# Side-chain swaps in a nanobody against acylphosphatase

The target is an acylphosphatase from Gammaproteobacteria.

Target sequence: MFLTVLKSRKIVVSGKVQGVYYRASTREVARQLGLTGWVKNMSNGDVEAITCGESADLDALQKWMQTGPDGASVTALQASEVEMQAFSDFSIIR

Starting nanobody, numbered sequentially along the chain: QVQLQESGGGLVQPGGSLRLSCAASGTTSKLVDAGWYRQAPGKERELVASIILERNPKYAESVEGRFTISRDNVKNTLYLQMNSLKPEDTAMYYCRDDLRESWGQGTQVTVSS

Predicted complex (target, then binder):
């Protein structure tokens, strides 16, 4: 039986990413991938997420976040592994 | 790791119909961004149709109006309904999880009079 290794990742996207249903769409995708964490709008116009799960699912979410929902236009994405953080769900934070 | 299993291929006459299925297993995660690709002998693999979640389907020009992609989130299964089949649709058809970049092993579709 292989052990499941959970990791936490910080992902920040820039571009036309606020006011375009980005956070709600990110939550929907993350939940379907079995990921936990949160997503929020930053004051500088970016969207930031901290998310926890298996590396393959984190990669999948990150790939989706490169494009986002139909109304979004992502110009940059920054990702880094962060200290492990555990969450009970995936939420939108103000 | 997600595992993809295609089914529903076969031999059909021109003008006929087939429904392909791609069952995803090996994880509790769902297919999110996924599609159907095909490869005819001696040709490169090409995108046939893709879908995000259960919406926003996209189609190759050659199949638009004849093929319909859909997804059943409860069964975690991707479908391709193929109507008005033509000999040029003959190919091995593959399911792909586009986010995880995983392929199924393919199912053969042969359209021949």
């Amino acid at each position: 039986m292989f052990l499941t290794v959970l990791k936490s990742r910080k992902i920040v996207v820039s571009g036309k990413v606020q006011g375009v249903y980005y956070r709600a769409s990110t939550r929907e995708v993350a939940r379907q991938l079995g990921l936990t964490g949160w997503v929020k709008n930053m004051s500088n116009g970016d969207v930031e997420a901290i998310t926890c799960g298996e590396s393959a699912d984190l990669d999948a979410l990150q790939k989706w976040m490169q494009t986002g929902p139909d109304g979004a236009s992502v110009t940059a994405l920054q990702a880094s592994e962060v200290e492990m953080q555990a969450f009970s769900d995936f939420s939108i934070i103000r | 790791q997600v595992q993809l299993q295609e089914s529903g291929g076969g031999l059909v006459q021109p003008g006929g119909s087939l429904r392909l299925s791609c069952a995803a297993s090996g994880t509790t995660s769902k297919l999110v961004d996924a599609g159907w690709y095909r490869q005819a002998p001696g040709k490169e693999r090409e995108l046939v149709a893709s879908i995000i979640l259960e919406r926003n389907p996209k189609y190759a020009e050659s199949v638009e109006g004849r093929f319909t992609i859909s997804r059943d989130n409860v069964k975690n299964t991707l479908y391709l309904q193929m109507n008005s089949l033509k000999p040029e649709d003959t190919a091995m058809y593959y399911c792909r999880d586009d986010l995880r970049e995983s392929w199924g092993q393919g199912t053969q579709v042969t359209v021949s009079s």

None of these nanobodies has been made or assayed, so all structures and binding outcomes are predictions.

## Design 1: L99Y + E101D

Two CDR3 swaps replace L99 with an aromatic residue and shorten the acid E101. The starting nanobody has no reliable pose, so neither residue has assignable contacts. By the model, the variant is less likely to bind. It too cannot be placed, and the start remains the working design.

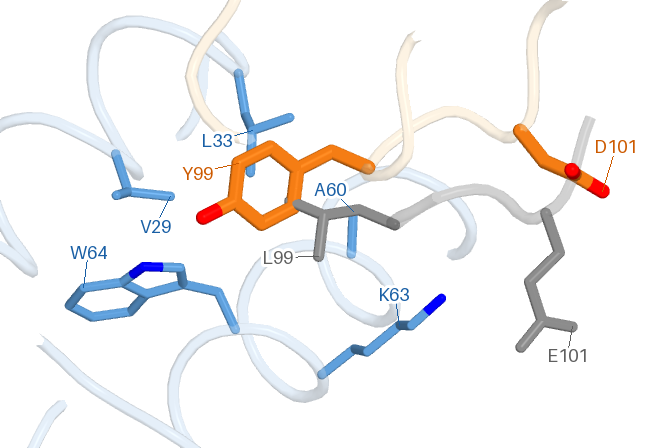
L99Y + E101D, with old side chains in gray, new ones in orange, and target V29, L33, A60, K63 and W64 in blue. Each close-up shows one of several predicted models, with close polar atoms joined by dashes; a bond that most other predictions lack is treated as absent in the text.

## Design 2: L99A

Binder L99, still without known partners, is trimmed to alanine. The predicted likelihood of binding falls. No dependable pose emerges to show why, and the swap is dropped.

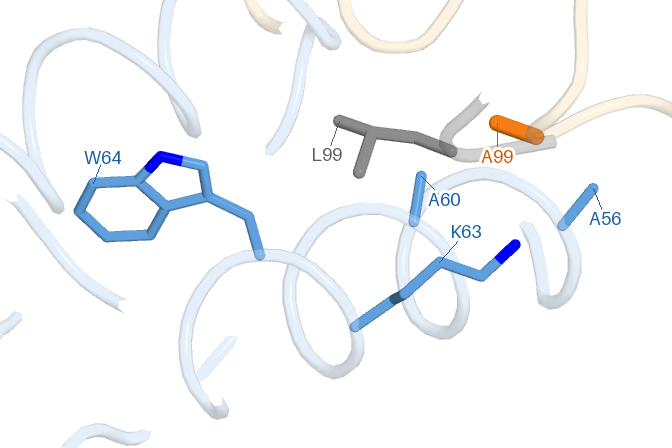
L99A with target A56, A60, K63 and W64.

## Design 3: S29D

In CDR1, S29, whose contacts are also undefined, becomes a negatively charged aspartate. The model rates this design less likely to bind than the start. Its placement stays uncertain, leaving the loss unexplained, and serine is retained.

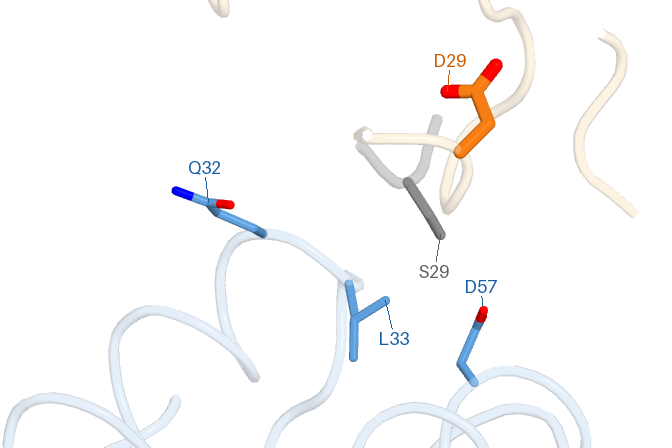
S29D with target Q32, L33 and D57.

## Design 4: K30D + R100S

These swaps reverse the charge of K30 in CDR1 and remove that of R100 in CDR3, neither of which has an established partner. Binding becomes less likely in the model, and both are discarded. Losing positive charge may be unfavorable, but there is no trustworthy pose to support that reading.

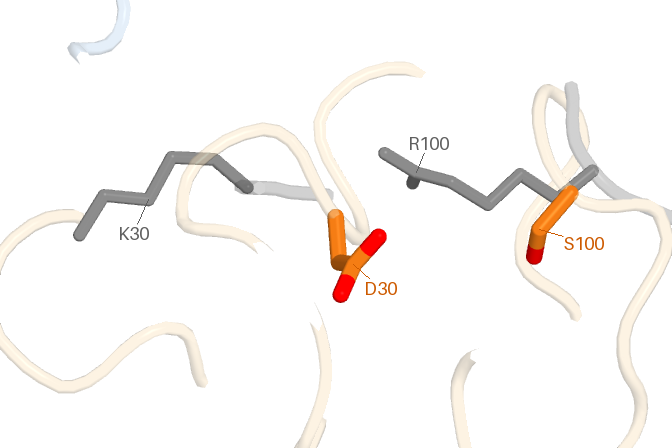
K30D + R100S, with the old binder laid onto the new pose and no target residue near enough to draw.

## Design 5: I52F + L53V

In CDR2, I52 becomes aromatic and L53 shortens to valine; neither has defined contacts beforehand. This design is far more likely to bind, by the model, and becomes the working design.

The nanobody now has a credible pose, with V53 resting against target helix residues E28 and V29. A compact hydrophobic side chain plausibly suits that surface. F52 makes no consistent target contact, and the paired change does not show which swap is responsible.

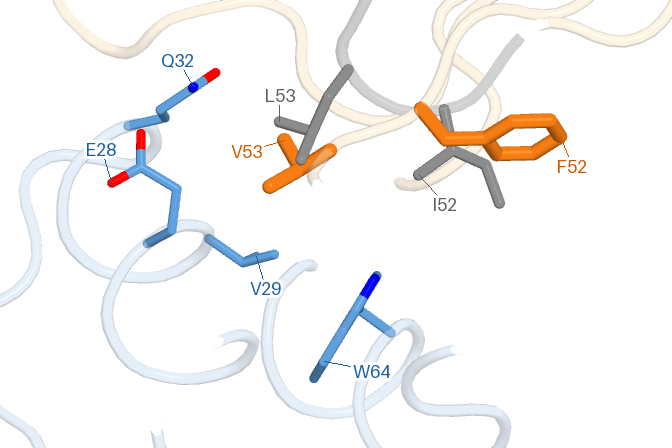
I52F + L53V with target E28, V29, Q32 and W64.

## Design 6: T28I + V53L

T28 in CDR1, which has no stable contact, becomes isoleucine, while V53, lying against target E28 and V29, reverts to leucine. The predicted chance of binding is essentially unchanged, and the working design stands.

I28 finds no steady partner, L53 meets target E28 and Q32, and F52 reaches target V29. Binder R55 trades its salt bridge to target D70 for one to E28, while binder E54 leaves target S25. These gains and losses may offset each other.

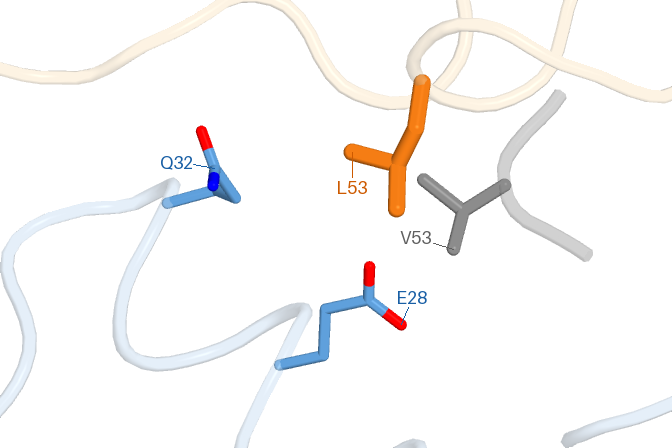
V53L with target E28 and Q32, the old binder laid onto the new pose.

## Design 7: L99A

The alanine swap recurs, now with binder L99 nestled against target A60, K63 and W64. The model finds the result far less likely to bind, so leucine stays. The variant has no reliable pose, suggesting that in this background the leucine's nonpolar contacts help anchor CDR3.

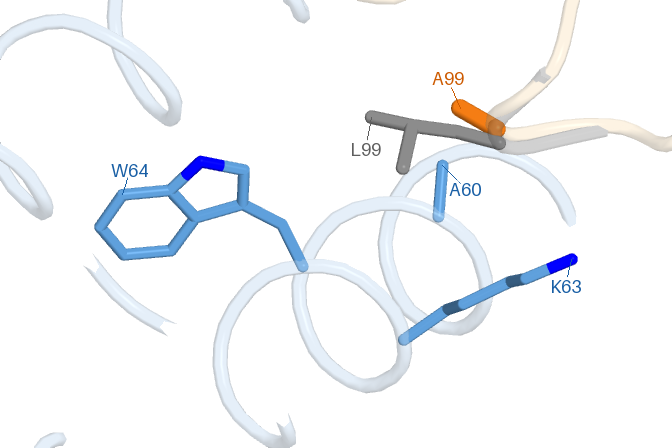
L99A laid onto the earlier design's pose, with target A60, K63 and W64.

## Design 8: R55E

R55 in CDR2, which lies against target D70 and forms a salt bridge with it, becomes glutamate. The reversal makes binding less likely by prediction and is not kept.

E55 still touches D70 and hydrogen-bonds to its backbone, but two negative charges now sit close together. Repulsion in place of attraction is the likely cost. Binder E54 also loses contact with target S25.

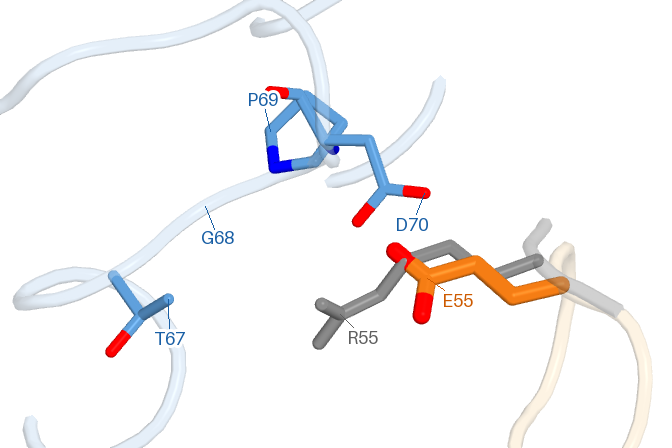
R55E with target T67, G68, P69 and D70.

## Design 9: E54S + L99A

E54 in CDR2, which touches target S25, becomes serine. L99, against target A60, K63 and W64, again becomes alanine. By the model, the pair is far more likely to bind, and both swaps enter the working design.

S54 hydrogen-bonds to target S25, rests on P69 and forms a backbone-to-backbone hydrogen bond with D70. A99 keeps only target A60. Elsewhere, binder F52 settles onto target W64 and T67, and binder S29 bonds to the backbone of target L33.

This design differs from design 7 only by E54S, so that swap accounts for the difference between them. Removing an acid near target E28 and D70 may let CDR2 seat better, making the leucine dispensable. Whether alanine itself helps here is unresolved.

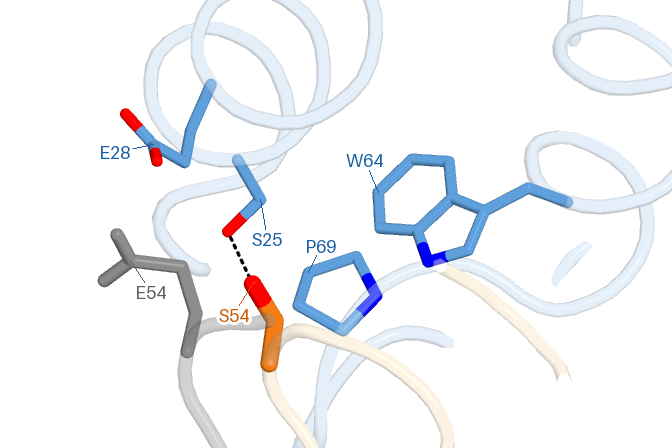
E54S with target S25, E28, W64 and P69.

## Design 10: F52I + V53L

Both positions return to their starting residues. Beforehand, F52 lies on target W64 and T67, while V53 touches target V29 and hydrogen-bonds through its backbone to W64. Modelled binding becomes far less likely, and the reversions are dropped.

I52 only grazes W64, whereas L53 keeps the backbone bond and spreads across target E28, V29 and Q32. Lost aromatic packing and added bulk at position 53 could both contribute.

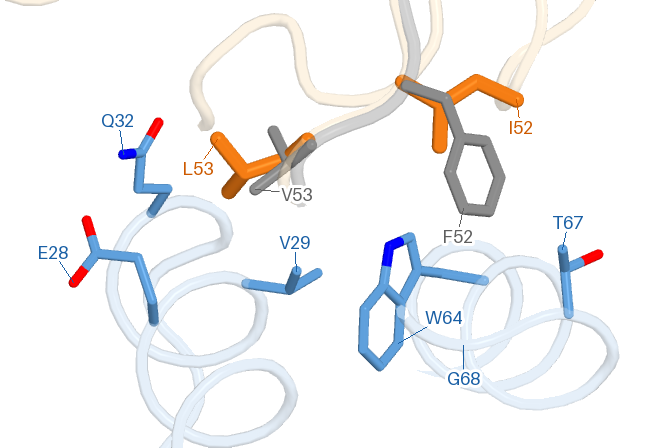
F52I + V53L with target E28, V29, Q32, W64, T67 and G68.

## Design 11: V53L

V53, with its contacts to target V29 and W64, is now swapped alone. The leucine variant is far less likely to bind in the model, and valine is retained.

The pose becomes uncertain. Since leucine is tolerated in design 6, the penalty appears to depend on background: the reseated CDR2 may leave less room for a longer side chain.

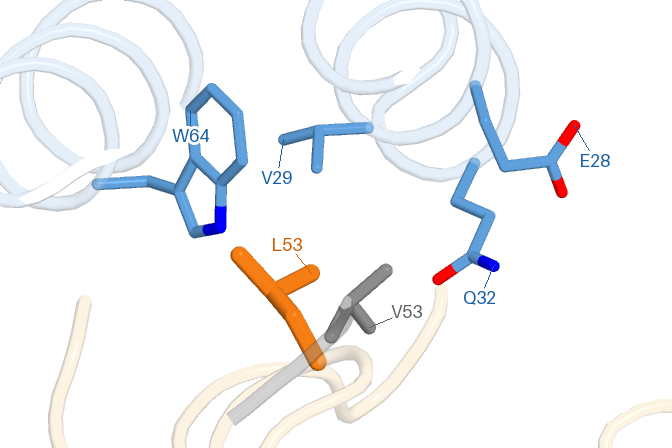
V53L with target E28, V29, Q32 and W64.

## Design 12: D33S + D98Q

Two binder acids become neutral: D33 in CDR1, which just brushes target K63, and D98 in CDR3, whose backbone hydrogen-bonds to that lysine. The model judges this design about as likely to bind as the working design, and neither swap is adopted.

S33 has no persistent contact, and Q98 preserves the bond. A main-chain interaction probably depends little on the side chain.

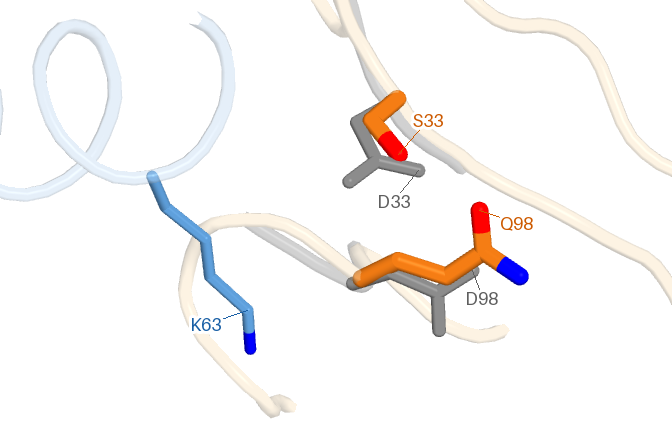
D33S + D98Q with target K63.

## Design 13: K30T + F52V

Binder K30, which lies against target Q32 and pairs backbones with it, becomes threonine. F52, on target W64 and T67, becomes valine. Together they make binding far less likely by prediction, and both are set aside.

T30 adds hydrogen bonds to Q32, but V52 scarcely reaches W64. Binder S29 loses its bonds to target L33 and D57, binder R55 shifts from the backbone of target T67 to that of W64, and binder N56 bonds to target D70. The new polar contacts apparently cannot replace what is lost, though neither swap is isolated.

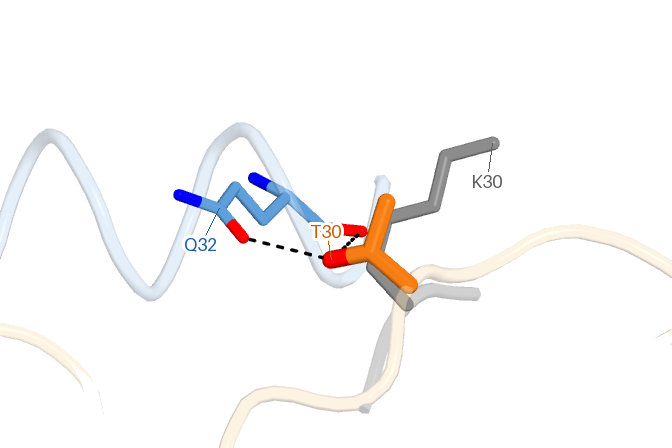
K30T with target Q32.

## Design 14: A99V

Binder A99, in contact with target A60, grows to valine. The computed likelihood of binding drops sharply, so alanine stays.

V99 still meets A60, yet binder F52 loses target W64 and T67, and binder S29 loses its bond to target L33. The branched side chain may act as a wedge that displaces the other loops.

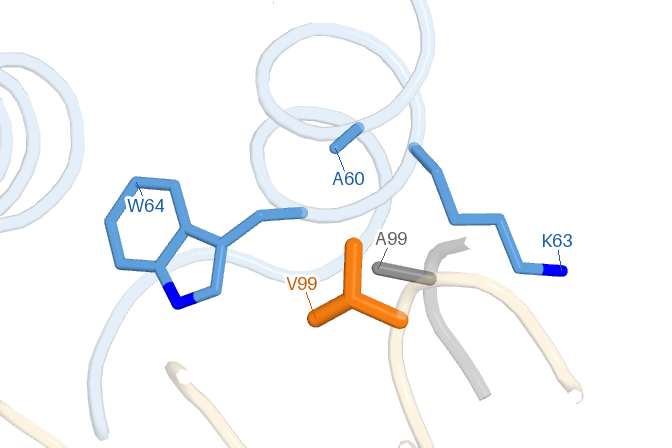
A99V with target A60, K63 and W64.

## Design 15: F52S + S54K

Serine replaces F52, which rests on target W64 and T67, and lysine replaces S54, which engages target S25, P69 and D70. This combination is less likely to bind, by the model, and is not carried forward.

S52 hydrogen-bonds to W64. K54 gains a salt bridge to target E28 but lacks the hydrogen bond to S25. Binder R55 rearranges along target T67 to P69, binder V32 reaches W64, and framework R71 releases target Q32. Loss of the ring may outweigh any benefit from the charge pair.

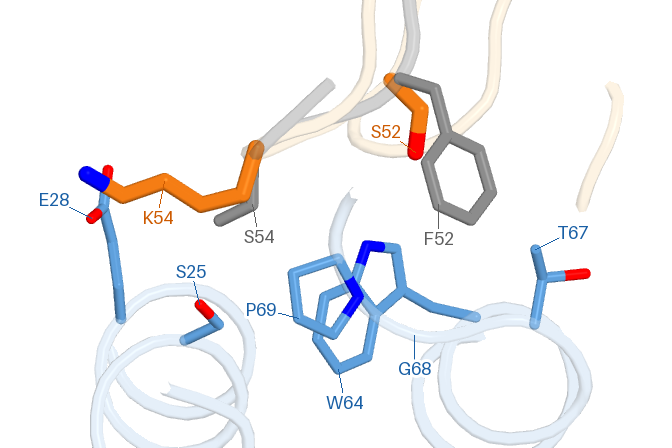
F52S + S54K with target S25, E28, W64, T67, G68 and P69.

## Design 16: S54W + D98E

S54, beside target S25, P69 and D70, becomes tryptophan, and D98, bonded through its backbone to target K63, lengthens to glutamate. The model makes this design far less likely to bind, leaving the working design unchanged.

E98 keeps its bond. W54 covers target Y21, A24, S25 and P69 and hydrogen-bonds to E28, but binder F52 loses its packing and binder S29 its bond to target L33. The rigid indole may pry these contacts apart, although D98E could share responsibility.

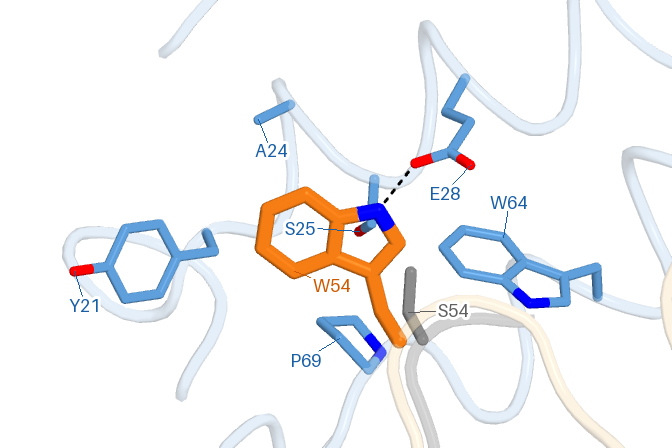
S54W with target Y21, A24, S25, E28, W64 and P69.

## Design 17: D33L

Binder D33, in marginal contact with target K63, becomes leucine. Binding is predicted to be more likely, and the swap joins the working design.

The new leucine packs against K63. Lysine has a long hydrocarbon stem beneath its charged tip, which probably explains why a nonpolar neighbor serves better here than an acid that forms no salt bridge.

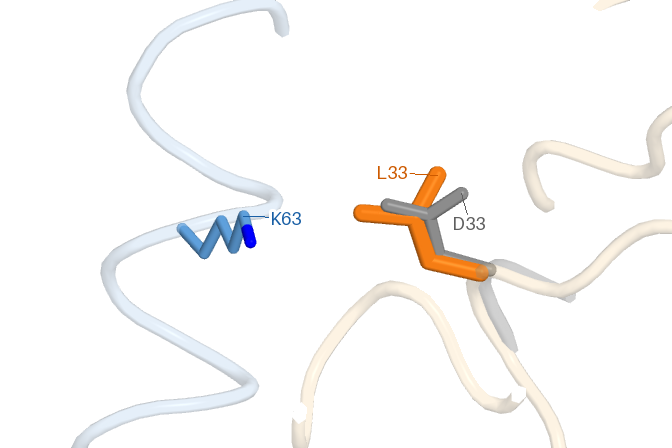
D33L with target K63.

## Design 18: S54R

Arginine replaces S54, which hydrogen-bonds to target S25, touches P69 and pairs backbones with D70. By the model, this design is more likely to bind, and it becomes the working design.

R54 keeps those interactions and adds packing and a salt bridge with target E28, while binder R55 gives up its salt bridge to D70. Arginine's flexible stem and broad charged tip likely let it reach E28 while still bonding to S25.

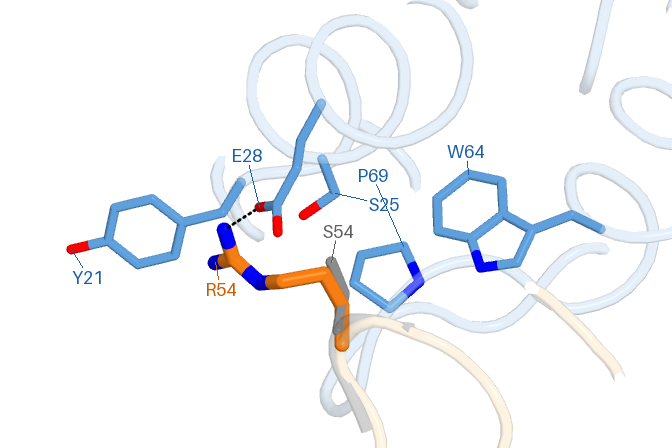
S54R with target Y21, S25, E28, W64 and P69.

## Final design: D33L + I52F + L53V + E54R + L99A

Design 18 is the best overall. It has a confidently predicted interface and is far more likely to bind than the start, by the model.

Final sequence: QVQLQESGGGLVQPGGSLRLSCAASGTTSKLVLAGWYRQAPGKERELVASIFVRRNPKYAESVEGRFTISRDNVKNTLYLQMNSLKPEDTAMYYCRDDARESWGQGTQVTVSS

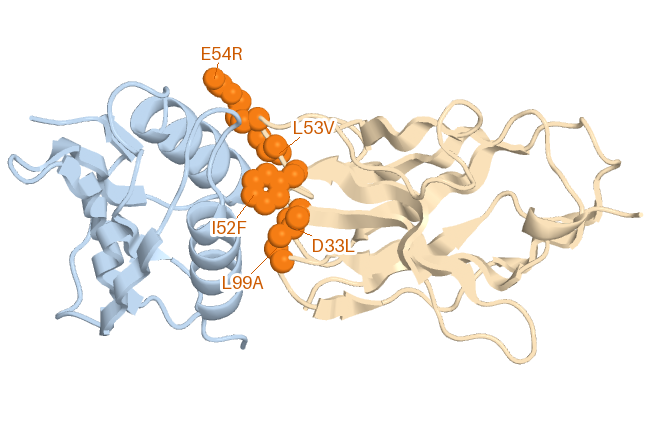
The whole final complex, with the target in pale blue, the binder in pale orange and side chains that differ from the start as orange spheres.

## What the predictions favor

CDR2 carries much of the modelled interface. The predictions favor aromatic F52 on target W64 and T67, compact V53 against target V29, and R54 engaging target S25 and E28, with serine a workable alternative at 54. Binder R55 runs along target T67 to A72, hydrogen-bonding to the loop's backbone.

In CDR1, the favored design has small, polar S29 bonding to target L33 and D57, nonpolar V32 against target V29, Q32 and L33, and leucine at binder position 33 against target K63. Binder K30 and framework R71 and N73 all hydrogen-bond to target Q32. In CDR3, small A99 fits against target A60, R100 and E101 form salt bridges with target D57 and K63 respectively, and the D98 backbone also bonds to K63.

The predictions argue against acids at binder positions 54 and 55, near target E28 and D70, and against combinations that remove the ring at 52 or put tryptophan at 54. Once E54 is replaced, even modest growth of V53 or A99 is heavily penalized. Size preferences thus depend on context: alanine at 99 is disfavored while E54 remains, yet belongs to the design predicted most likely to bind.